# Shaping a minibinder against ribosomal protein L6

The target is protein L6 of the large (50S) ribosomal subunit, from an unclassified bacterium. The binder is a 64-residue miniprotein with three helices.

Target sequence: MSKIGKKPIIIPEKVEIVRRNSEILIKGPLGELNFSYPEDIFKIEITNKEIKIFPKNLEELDRKTKALWGTLRALLQNKITGVTTGFSKTLILQGLGYNAEVKGREIIFKLGYSHPVSLPIPEGIEVEIKQEKGRVLIIVKGIDKEKVGNFAAKIKELKPADRYHLKGFMYEGEFIPTKPVKKLGK

Starting binder: MDVDDVIDEVFDQLREYFKEDGSDEDIEELKEIEKEVREEVKEIDITSEEELIIYVFYKFLNSN

This is the structural model for those sequences.
């Protein structure tokens, strides 16, 4: 049994929640998002400080409804986080001669191939490039958690870091173990 | 709306739930339901993220 769905969601001071018929409008400093849910299965109660989610039939709460109860809470929390602070994912690009720059709504990468590689930046995503000594940071930002993560993954797949030389893209804080020399006789 | 992003969001949360309270069989069931959802949404006119999330919720609830 999951207790995650029972936990109230705290509404930040900067966030306003407005119920519109079958939708919930979530307003924050970074924008507005809509949220809808199966009203025949769940009830959402909104106060000044918190949101609570309840299954309508607590007496016969099945396994899939419990999973969706927790999922519903997590999705709503992600909407609140998105409009308040946003989501970001940072990639580190390493390698001699490797670079990235934003040109309009594209990122242009120099990755050691015979030609530059370009990617279009999706709507709702912003990219910031920071040059550091020996590396380039690519900061992917947006109010949609999955959109940020999926675009960051698309960038990483262009040249995943090589564990032997650590050239290419890696996520910030990602540990890429160097491959140890295999000990003989063990 | 990117349909795949919305489906990813729902099933990532379901996977997180079942990693804590589920089994390998639960994860395999999720894979099958997710595949069915991605194929089914090609055949229907869903025009908003909210409508798609509701569709996925009912598909998951009604799956056997």
């Amino acid at each position: 049994m999951s207790k995650i769905g029972k936990k109230p969601i705290i509404i930040p001071e900067k966030v306003e929640i407005v119920r519109r018929n079958s939708e919930i409008l979530i307003k924050g400093p970074l924008g507005e998002l809509n949220f809808s849910y199966p009203e025949d299965i769940f009830k959402i109660e909104i106060t000044n400080k918190e949101i609570k989610i309840f299954p309508k039939n607590l007496e016969e709460l099945d396994r899939k409804t419990k999973a969706l109860w927790g999922t519903l809470r997590a999705l709503l929390q992600n909407k609140i986080t998105g409009v308040t602070t946003g989501f970001s994912k940072t990639l580190i690009l390493q390698g001699l001669g490797y670079n990235a720059e934003v040109k309009g709504r594209e990122i242009i990468f120099k990755l050691g191939y015979s030609h530059p590689v370009s990617l279009p930046i999706p709507e709702g995503i912003e990219v910031e490039i920071k040059q550091e000594k020996g590396r380039v940071l690519i900061i992917v930002k947006g109010i949609d958690k999955e959109k940020v993560g999926n675009f960051a993954a698309k960038i990483k797949e262009l040249k995943p870091a090589d564990r032997y030389h650590l050239k290419g893209f890696m996520y910030e804080g990602e540990f890429i173990p160097t491959k140890p020399v295999k000990k003989l006789g063990k | 709306m990117d349909v795949d992003d919305v489906i990813d969001e729902v099933f990532d949360q379901l996977r997180e739930y079942f990693k804590e309270d589920g089994s390998d069989e639960d994860i395999e069931e999720l894979k099958e339901i997710e595949k069915e959802v991605r194929e089914e949404v090609k055949e229907i006119d869903i025009t908003s993220e909210e409508e798609l999330i509701i569709y996925v919720f009912y598909k998951f609830l009604n799956s056997n």

The site centers on a target helix carrying Ala67, Leu68, Thr71, Leu72 and Leu75, with Arg63 and Lys64 at one end and Asn78 and Lys79 at the other. It is flanked by a loop from Ser36 to Ile41 and by a second helix bearing Lys145, Glu146, Lys147 and Asn150.

All structures here, and all verdicts on whether binding improves, weakens or holds, come from computation rather than experiment. Each trial mutates the best design so far and is compared with it. Mutated residues always belong to the binder, and the partners they touch belong to the target.

## Trial 1: Q13F and L14S

In the binder's first helix, Gln13 rests against the target's Thr71 and Ala74, and Leu14 against Ala67. The variant ranks far lower and is dropped. It has no reliably predicted placement on the target. Serine may remove useful nonpolar bulk, or phenylalanine may crowd the target helix.

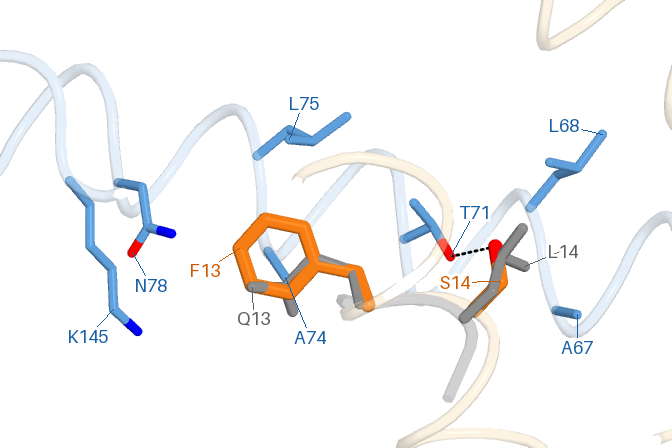
Q13F and L14S near target Ala67, Thr71, Ala74 and Leu75, with old side chains in gray, new ones in orange and target residues in blue. These views use one predicted model apiece and draw its polar contacts as dashes; only those that persist from model to model count as bonds in the text.

## Trial 2: F18R and F57T

Phe18 touches target Ala67, while Phe57, in the third helix, sits among Pro38, Leu68, Thr71, Leu72 and Leu75. The result is a large predicted loss. Again the docking is too uncertain to read contacts from. Charged arginine and small threonine are both plausibly poor substitutes for an aromatic ring on this largely nonpolar surface.

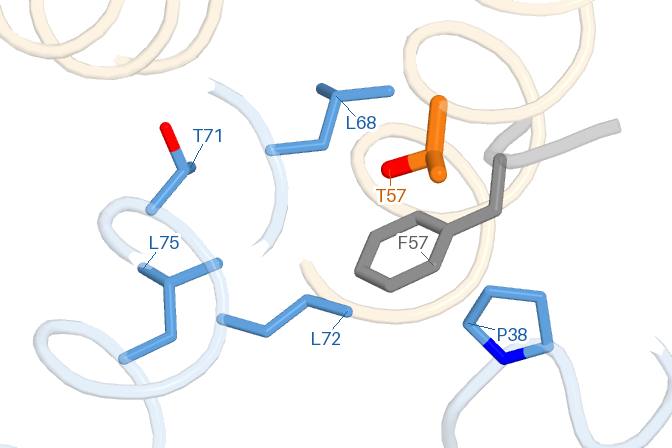
F57T beside target Pro38, Leu68, Thr71, Leu72 and Leu75.

## Trial 3: D12N, E29D and F57R

Asp12 lies near the like-charged target Glu146, Glu29 forms a salt bridge with Lys64, and Phe57 occupies the hydrophobic pocket just described. This combination underperforms badly in silico, leaving the starting design in place. No dependable complex emerges. Burying arginine among leucines is a likely cost, although the shorter Asp29 might also struggle to reach Lys64.

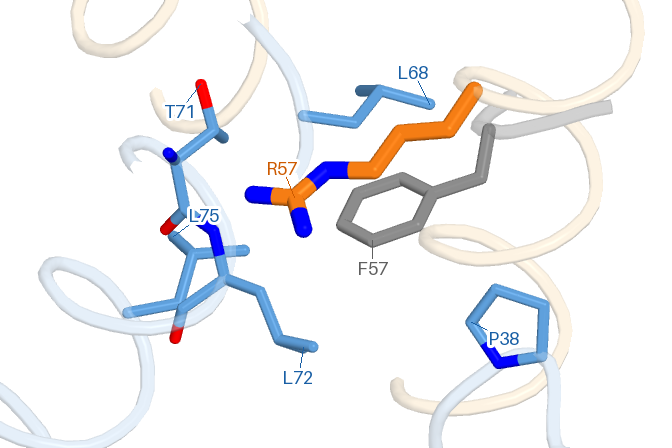
F57R with target Pro38, Leu68, Leu72 and Leu75, the variant overlaid on the earlier design's pose.

## Trial 4: D8A, D12N and E50G

Asp8 hydrogen-bonds to target Asn150, but like Asp12 it sits close to Glu146. Glu50 lies against Asn34 and Ser36, near another target acid, Glu23. The variant ranks higher, and all three mutations carry forward.

Asn12 now hydrogen-bonds to Glu146, while Ala8 and Gly50 only graze the target. Binder Ile53 also picks up target Leu75, and binder Phe57 reaches target Phe42. Each mutation removes a negative charge near a target acid, so reduced repulsion is a reasonable shared explanation. The presence of D12N in trial 3 shows how little a failed combination says about any one member.

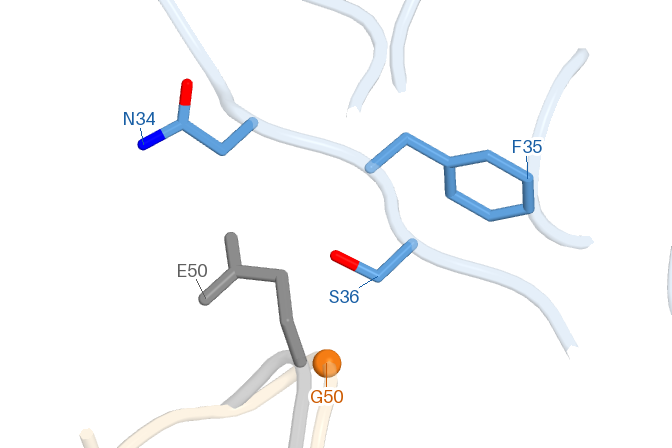
E50G beside target Asn34, Phe35 and Ser36.

## Trial 5: F57L and L61M

Phe57 fills its pocket, and Leu61, one turn along, contacts target Ile41, Lys64, Thr65 and Leu68. The pair brings a predicted loss and is not kept. Leu57 retains only Pro38 and Leu68, and Met61 gives up Thr65. Both replacements are hydrophobic, which suggests that shape and reach matter too.

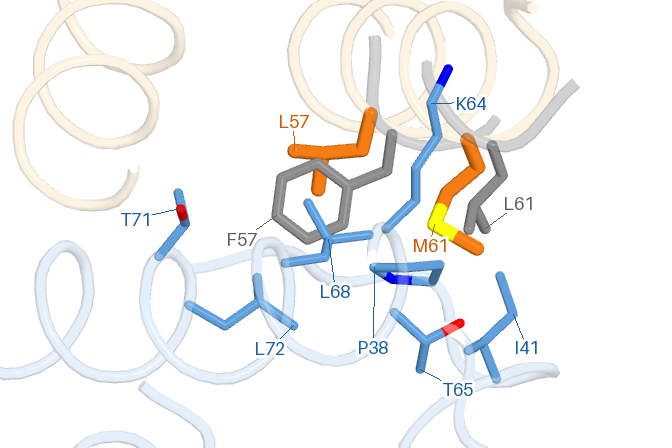
F57L and L61M among target Pro38, Ile41, Thr65, Leu68 and Leu72.

## Trial 6: Q13T, I54S and F57E

Gln13 meets target Thr71 and Ala74, Ile54 covers the loop from Ser36 to Pro38, and Phe57 lies between that loop and the central helix. The variant underperforms in silico and is set aside.

Thr13 trades Ala74 for Leu75, Ser54 only brushes Ser36, and Glu57 holds just Pro38 and Leu68. A new salt bridge from binder Glu9 to target Lys79 apparently cannot offset thinner packing and a charge in the pocket.

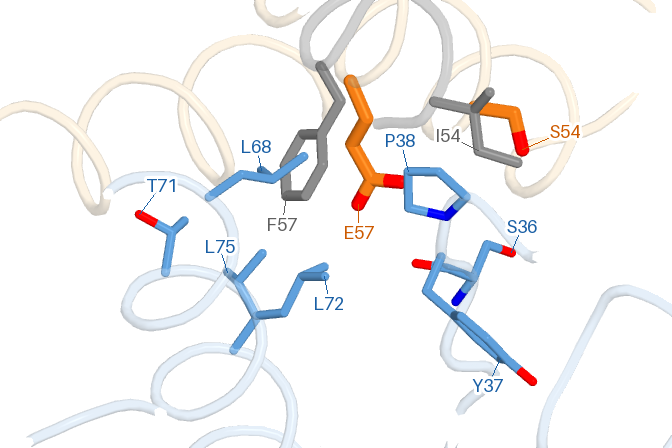
F57E and I54S near target Ser36, Tyr37, Pro38, Leu68 and Leu72.

## Trial 7: D5G, L14F and S63D

Asp5 touches target Glu146 and hydrogen-bonds to Asn150, Leu14 contacts Ala67, and Ser63 hydrogen-bonds to Lys64 through both backbone and side chain. A large predicted loss follows.

Gly5 nearly loses touch with the target, and Asp63 keeps only the backbone bond. Phe14 spreads onto Leu68 and Thr71, while binder Phe57 loses Thr71 and Phe42. The new ring may compete with Phe57 for space, and glycine may loosen the first helix.

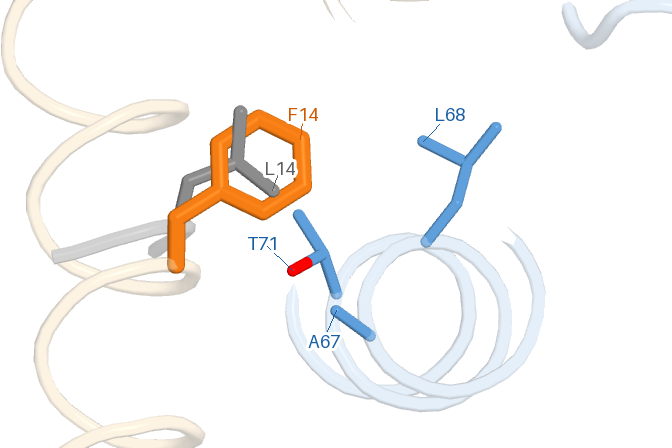
L14F against target Ala67, Leu68 and Thr71.

## Trial 8: D5N, E9K and F60S

Asp5 bonds to target Asn150, Glu9 touches Leu75 and Glu146 and bonds to Asn78, and Phe60 lies across Lys64, Ala67 and Leu68. The variant ranks far lower, so the trial 4 design stays. Its position on the target cannot be modelled with confidence. Serine probably leaves the central helix poorly covered, and Lys9 could be repelled by target Lys79.

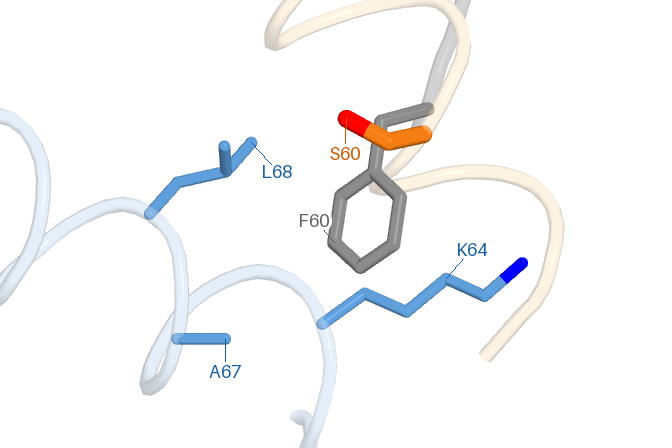
F60S with target Lys64, Ala67 and Leu68, the variant overlaid on the earlier design's pose.

## Trial 9: A8M and F60P

Ala8 just skims target Glu146, whereas Phe60 covers the central helix and makes a backbone hydrogen bond to Lys64. In silico, the pair underperforms by a wide margin. No trustworthy binding arrangement is found. Proline is the likelier cause, since it removes the ring and lacks the backbone NH that a helix needs.

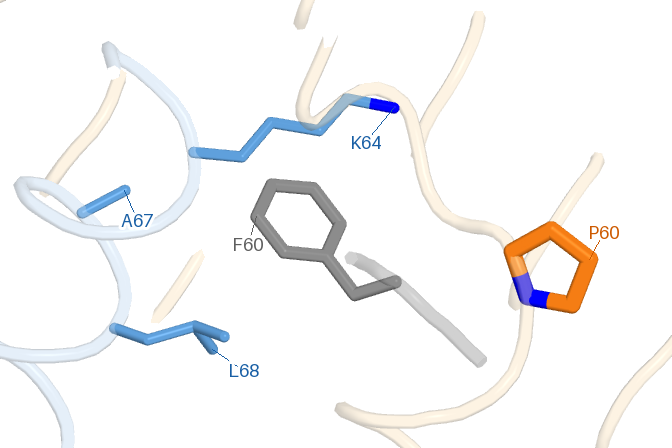
F60P with target Lys64, Ala67 and Leu68, the variant overlaid on the earlier design's pose.

## Trial 10: Q13E and I53Q

Gln13 contacts target Thr71 and Ala74, and Ile53 contacts Leu75. Together the mutations give a predicted gain, and this becomes the best design so far.

Glu13 forms a salt bridge with Lys145, hydrogen-bonds to Asn78 and rests against Ala74 and Leu75. Gln53 makes only glancing contact, so Glu13 is the more plausible contributor, though neither is tested alone. Unlike the acids removed in trial 4, this one has a positive partner.

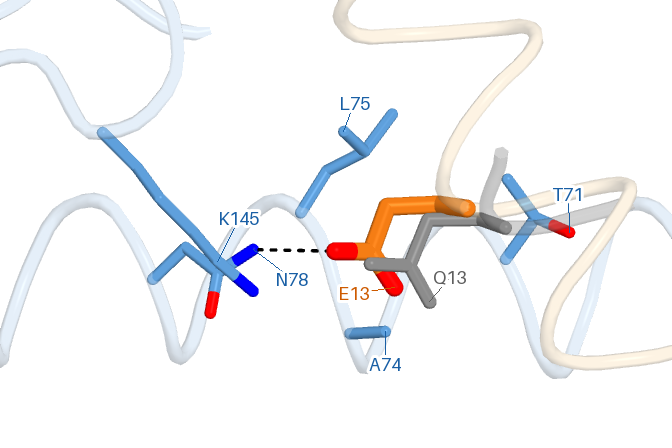
Q13E near target Ala74, Leu75, Asn78 and Lys145.

## Trial 11: D5N, A8R and F60E

Asp5 hydrogen-bonds to target Asn150, Ala8 sits at the fringe of Glu146, and Phe60 touches Lys64 and Ala67. This variant ranks far lower and is discarded.

Asn5 bonds instead to the backbone of Lys147, and Arg8 leans on Asn150. Glu60 touches only Leu68, forming no salt bridge with Lys64. Every replacement of Phe60 has accompanied a large predicted loss, suggesting that the ring matters, although other mutations were always present.

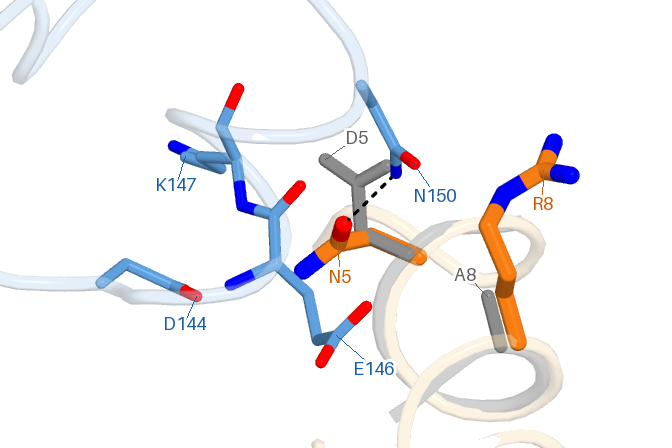
D5N and A8R near target Glu146, Lys147 and Asn150.

## Trial 12: I33L, G50S and Y58M

Ile33 and Gly50 lightly brush target Lys64 and Ser36, respectively. Tyr58 lies against Pro38 and hydrogen-bonds to Asp40. The ranking is essentially unchanged, and the trial 10 design is retained.

Leu33 has no consistent partner, Met58 keeps only Pro38, and binder Glu29 loses its bridge to target Lys64. Meanwhile Ser50 bonds to Glu23 and Ser36, and binder Gln53 also bonds to Ser36. Gains and losses around the rim may simply cancel.

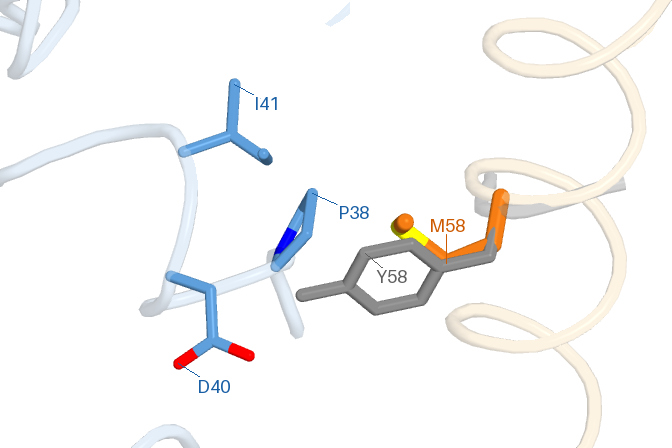
Y58M beside target Pro38, Asp40 and Ile41.

## Trial 13: D5L, I54T and F57M

Asp5 bonds to target Asn150, Ile54 touches Ser36 and Tyr37, and Phe57 contacts Tyr37, Pro38, Leu68, Leu72 and Leu75. The variant outperforms the best design so far in silico, and all three mutations are adopted.

Leu5 nestles against Glu146, Lys147 and Asn150, probably using their aliphatic portions while removing another acid near Glu146. Thr54 preserves the loop contacts, and binder Gln53 bonds to the backbone of target Ser36. Met57 touches less than phenylalanine did, but its long, flexible chain still reaches Leu72, which leucine and glutamate did not. It may be tolerated here rather than responsible for the gain.

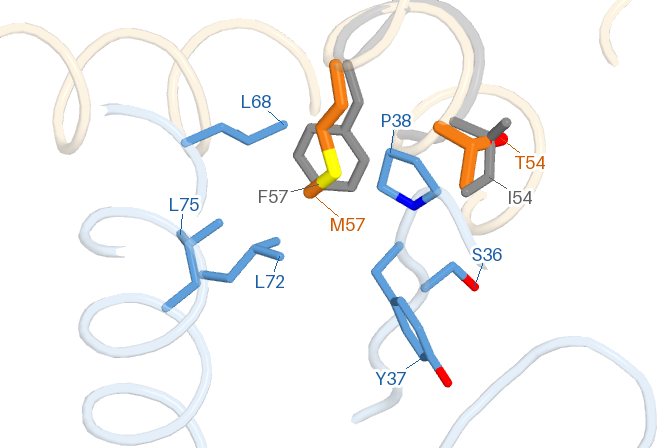
F57M and I54T among target Ser36, Tyr37, Pro38, Leu68 and Leu72.

## Trial 14: Y17F, M57L and L61F

Tyr17 touches target Ala67, Met57 reaches Pro38, Leu68 and Leu72, and Leu61 meets Lys64, Thr65 and Leu68. The predicted loss is large, and none of the mutations is kept.

Phe17 adds Lys66, Phe61 swaps Lys64 for Ile41, and Leu57 again falls short of Leu72. An underfilled pocket would agree with trial 5, but position 61 changes in both trials, and these modest shifts do not fully explain so steep a drop.

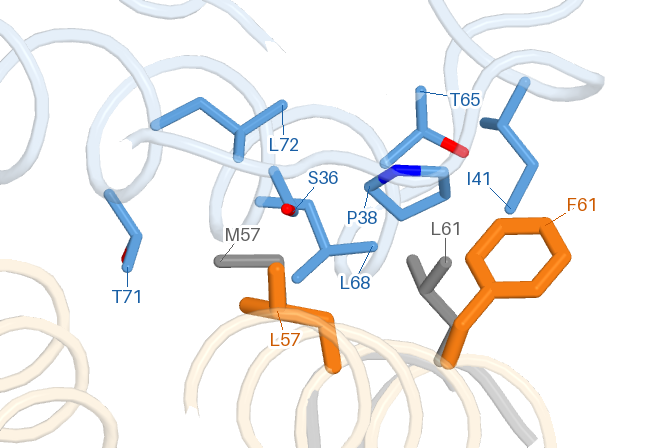
M57L and L61F among target Pro38, Ile41, Thr65, Leu68 and Leu72.

## Trial 15: L5W, Y17F and G50N

Leu5 lies against target Glu146, Lys147 and Asn150, Tyr17 touches Ala67, and Gly50 grazes Ser36. The variant ranks lower and is not adopted.

Trp5 exchanges Asn150 for Asp144, Phe17 again adds Lys66, and Asn50 bonds to Glu23 and Ser36. Elsewhere, binder Glu13 loses its bridge to target Lys145, and binder Glu9 approaches the like-charged Asp144. The bulky tryptophan may nudge the first helix into a poorer electrostatic fit.

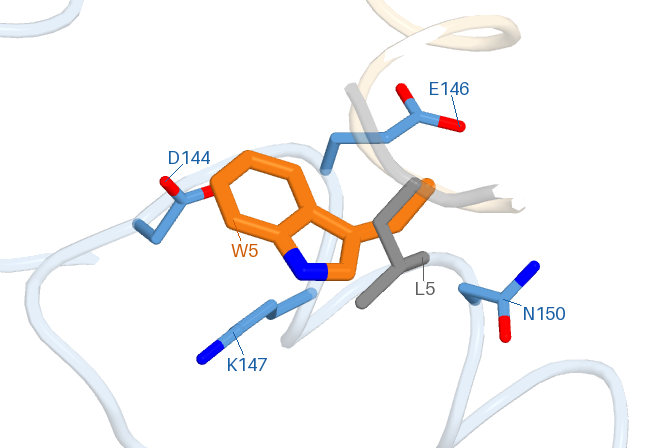
L5W near target Asp144, Glu146, Lys147 and Asn150.

## The final design

The best design overall comes from trial 13 and carries D5L, D8A, D12N, Q13E, E50G, I53Q, I54T and F57M. It ranks far higher than the starting binder, and its interface is predicted with confidence.

Final binder: MDVDLVIAEVFNELREYFKEDGSDEDIEELKEIEKEVREEVKEIDITSEGELQTYVMYKFLNSN

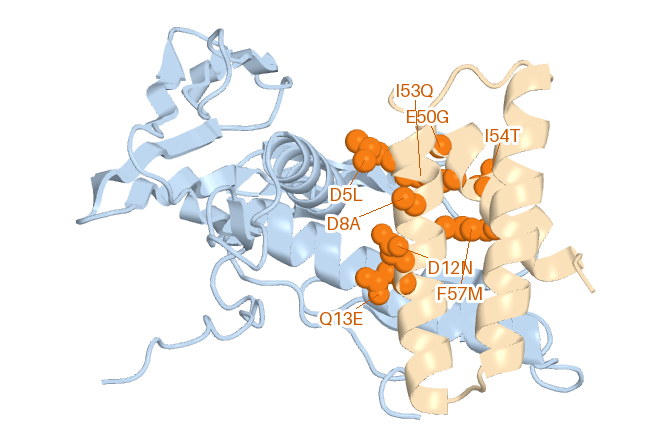
The final complex, with the target in pale blue, the binder in pale orange and side chains that differ from the start as orange spheres.

## What this target wants from a binder

The predictions favor a hydrophobic center. Binder position 57 suits methionine or phenylalanine, which reach past target Pro38 and Leu68 to Leu72. Binder Phe60 and Leu61 cover the target helix around Lys64 and Leu68, while binder Leu14, Tyr17 and Phe18 gather around target Ala67.

At the rim, the predictions favor acids that face target bases: binder Glu13 with Lys145 and Lys3, Glu9 with Lys79, Asp26 with Arg63, and Glu29 with Lys64. Near target Glu146, they favor the neutral binder residues Leu5, Ala8 and Asn12. Along the target loop, binder Gln53, Thr54 and Tyr58 supply packing and hydrogen bonds, and position 50 accommodates glycine or serine.

They disfavor small, charged or helix-breaking residues at binder positions 57 and 60, leucine at 57, extra aromatic bulk at 14 or 61, tryptophan at 5, and unpaired acids beside target Glu146 or Glu23. Because every trial combines mutations, each of these preferences remains an inference.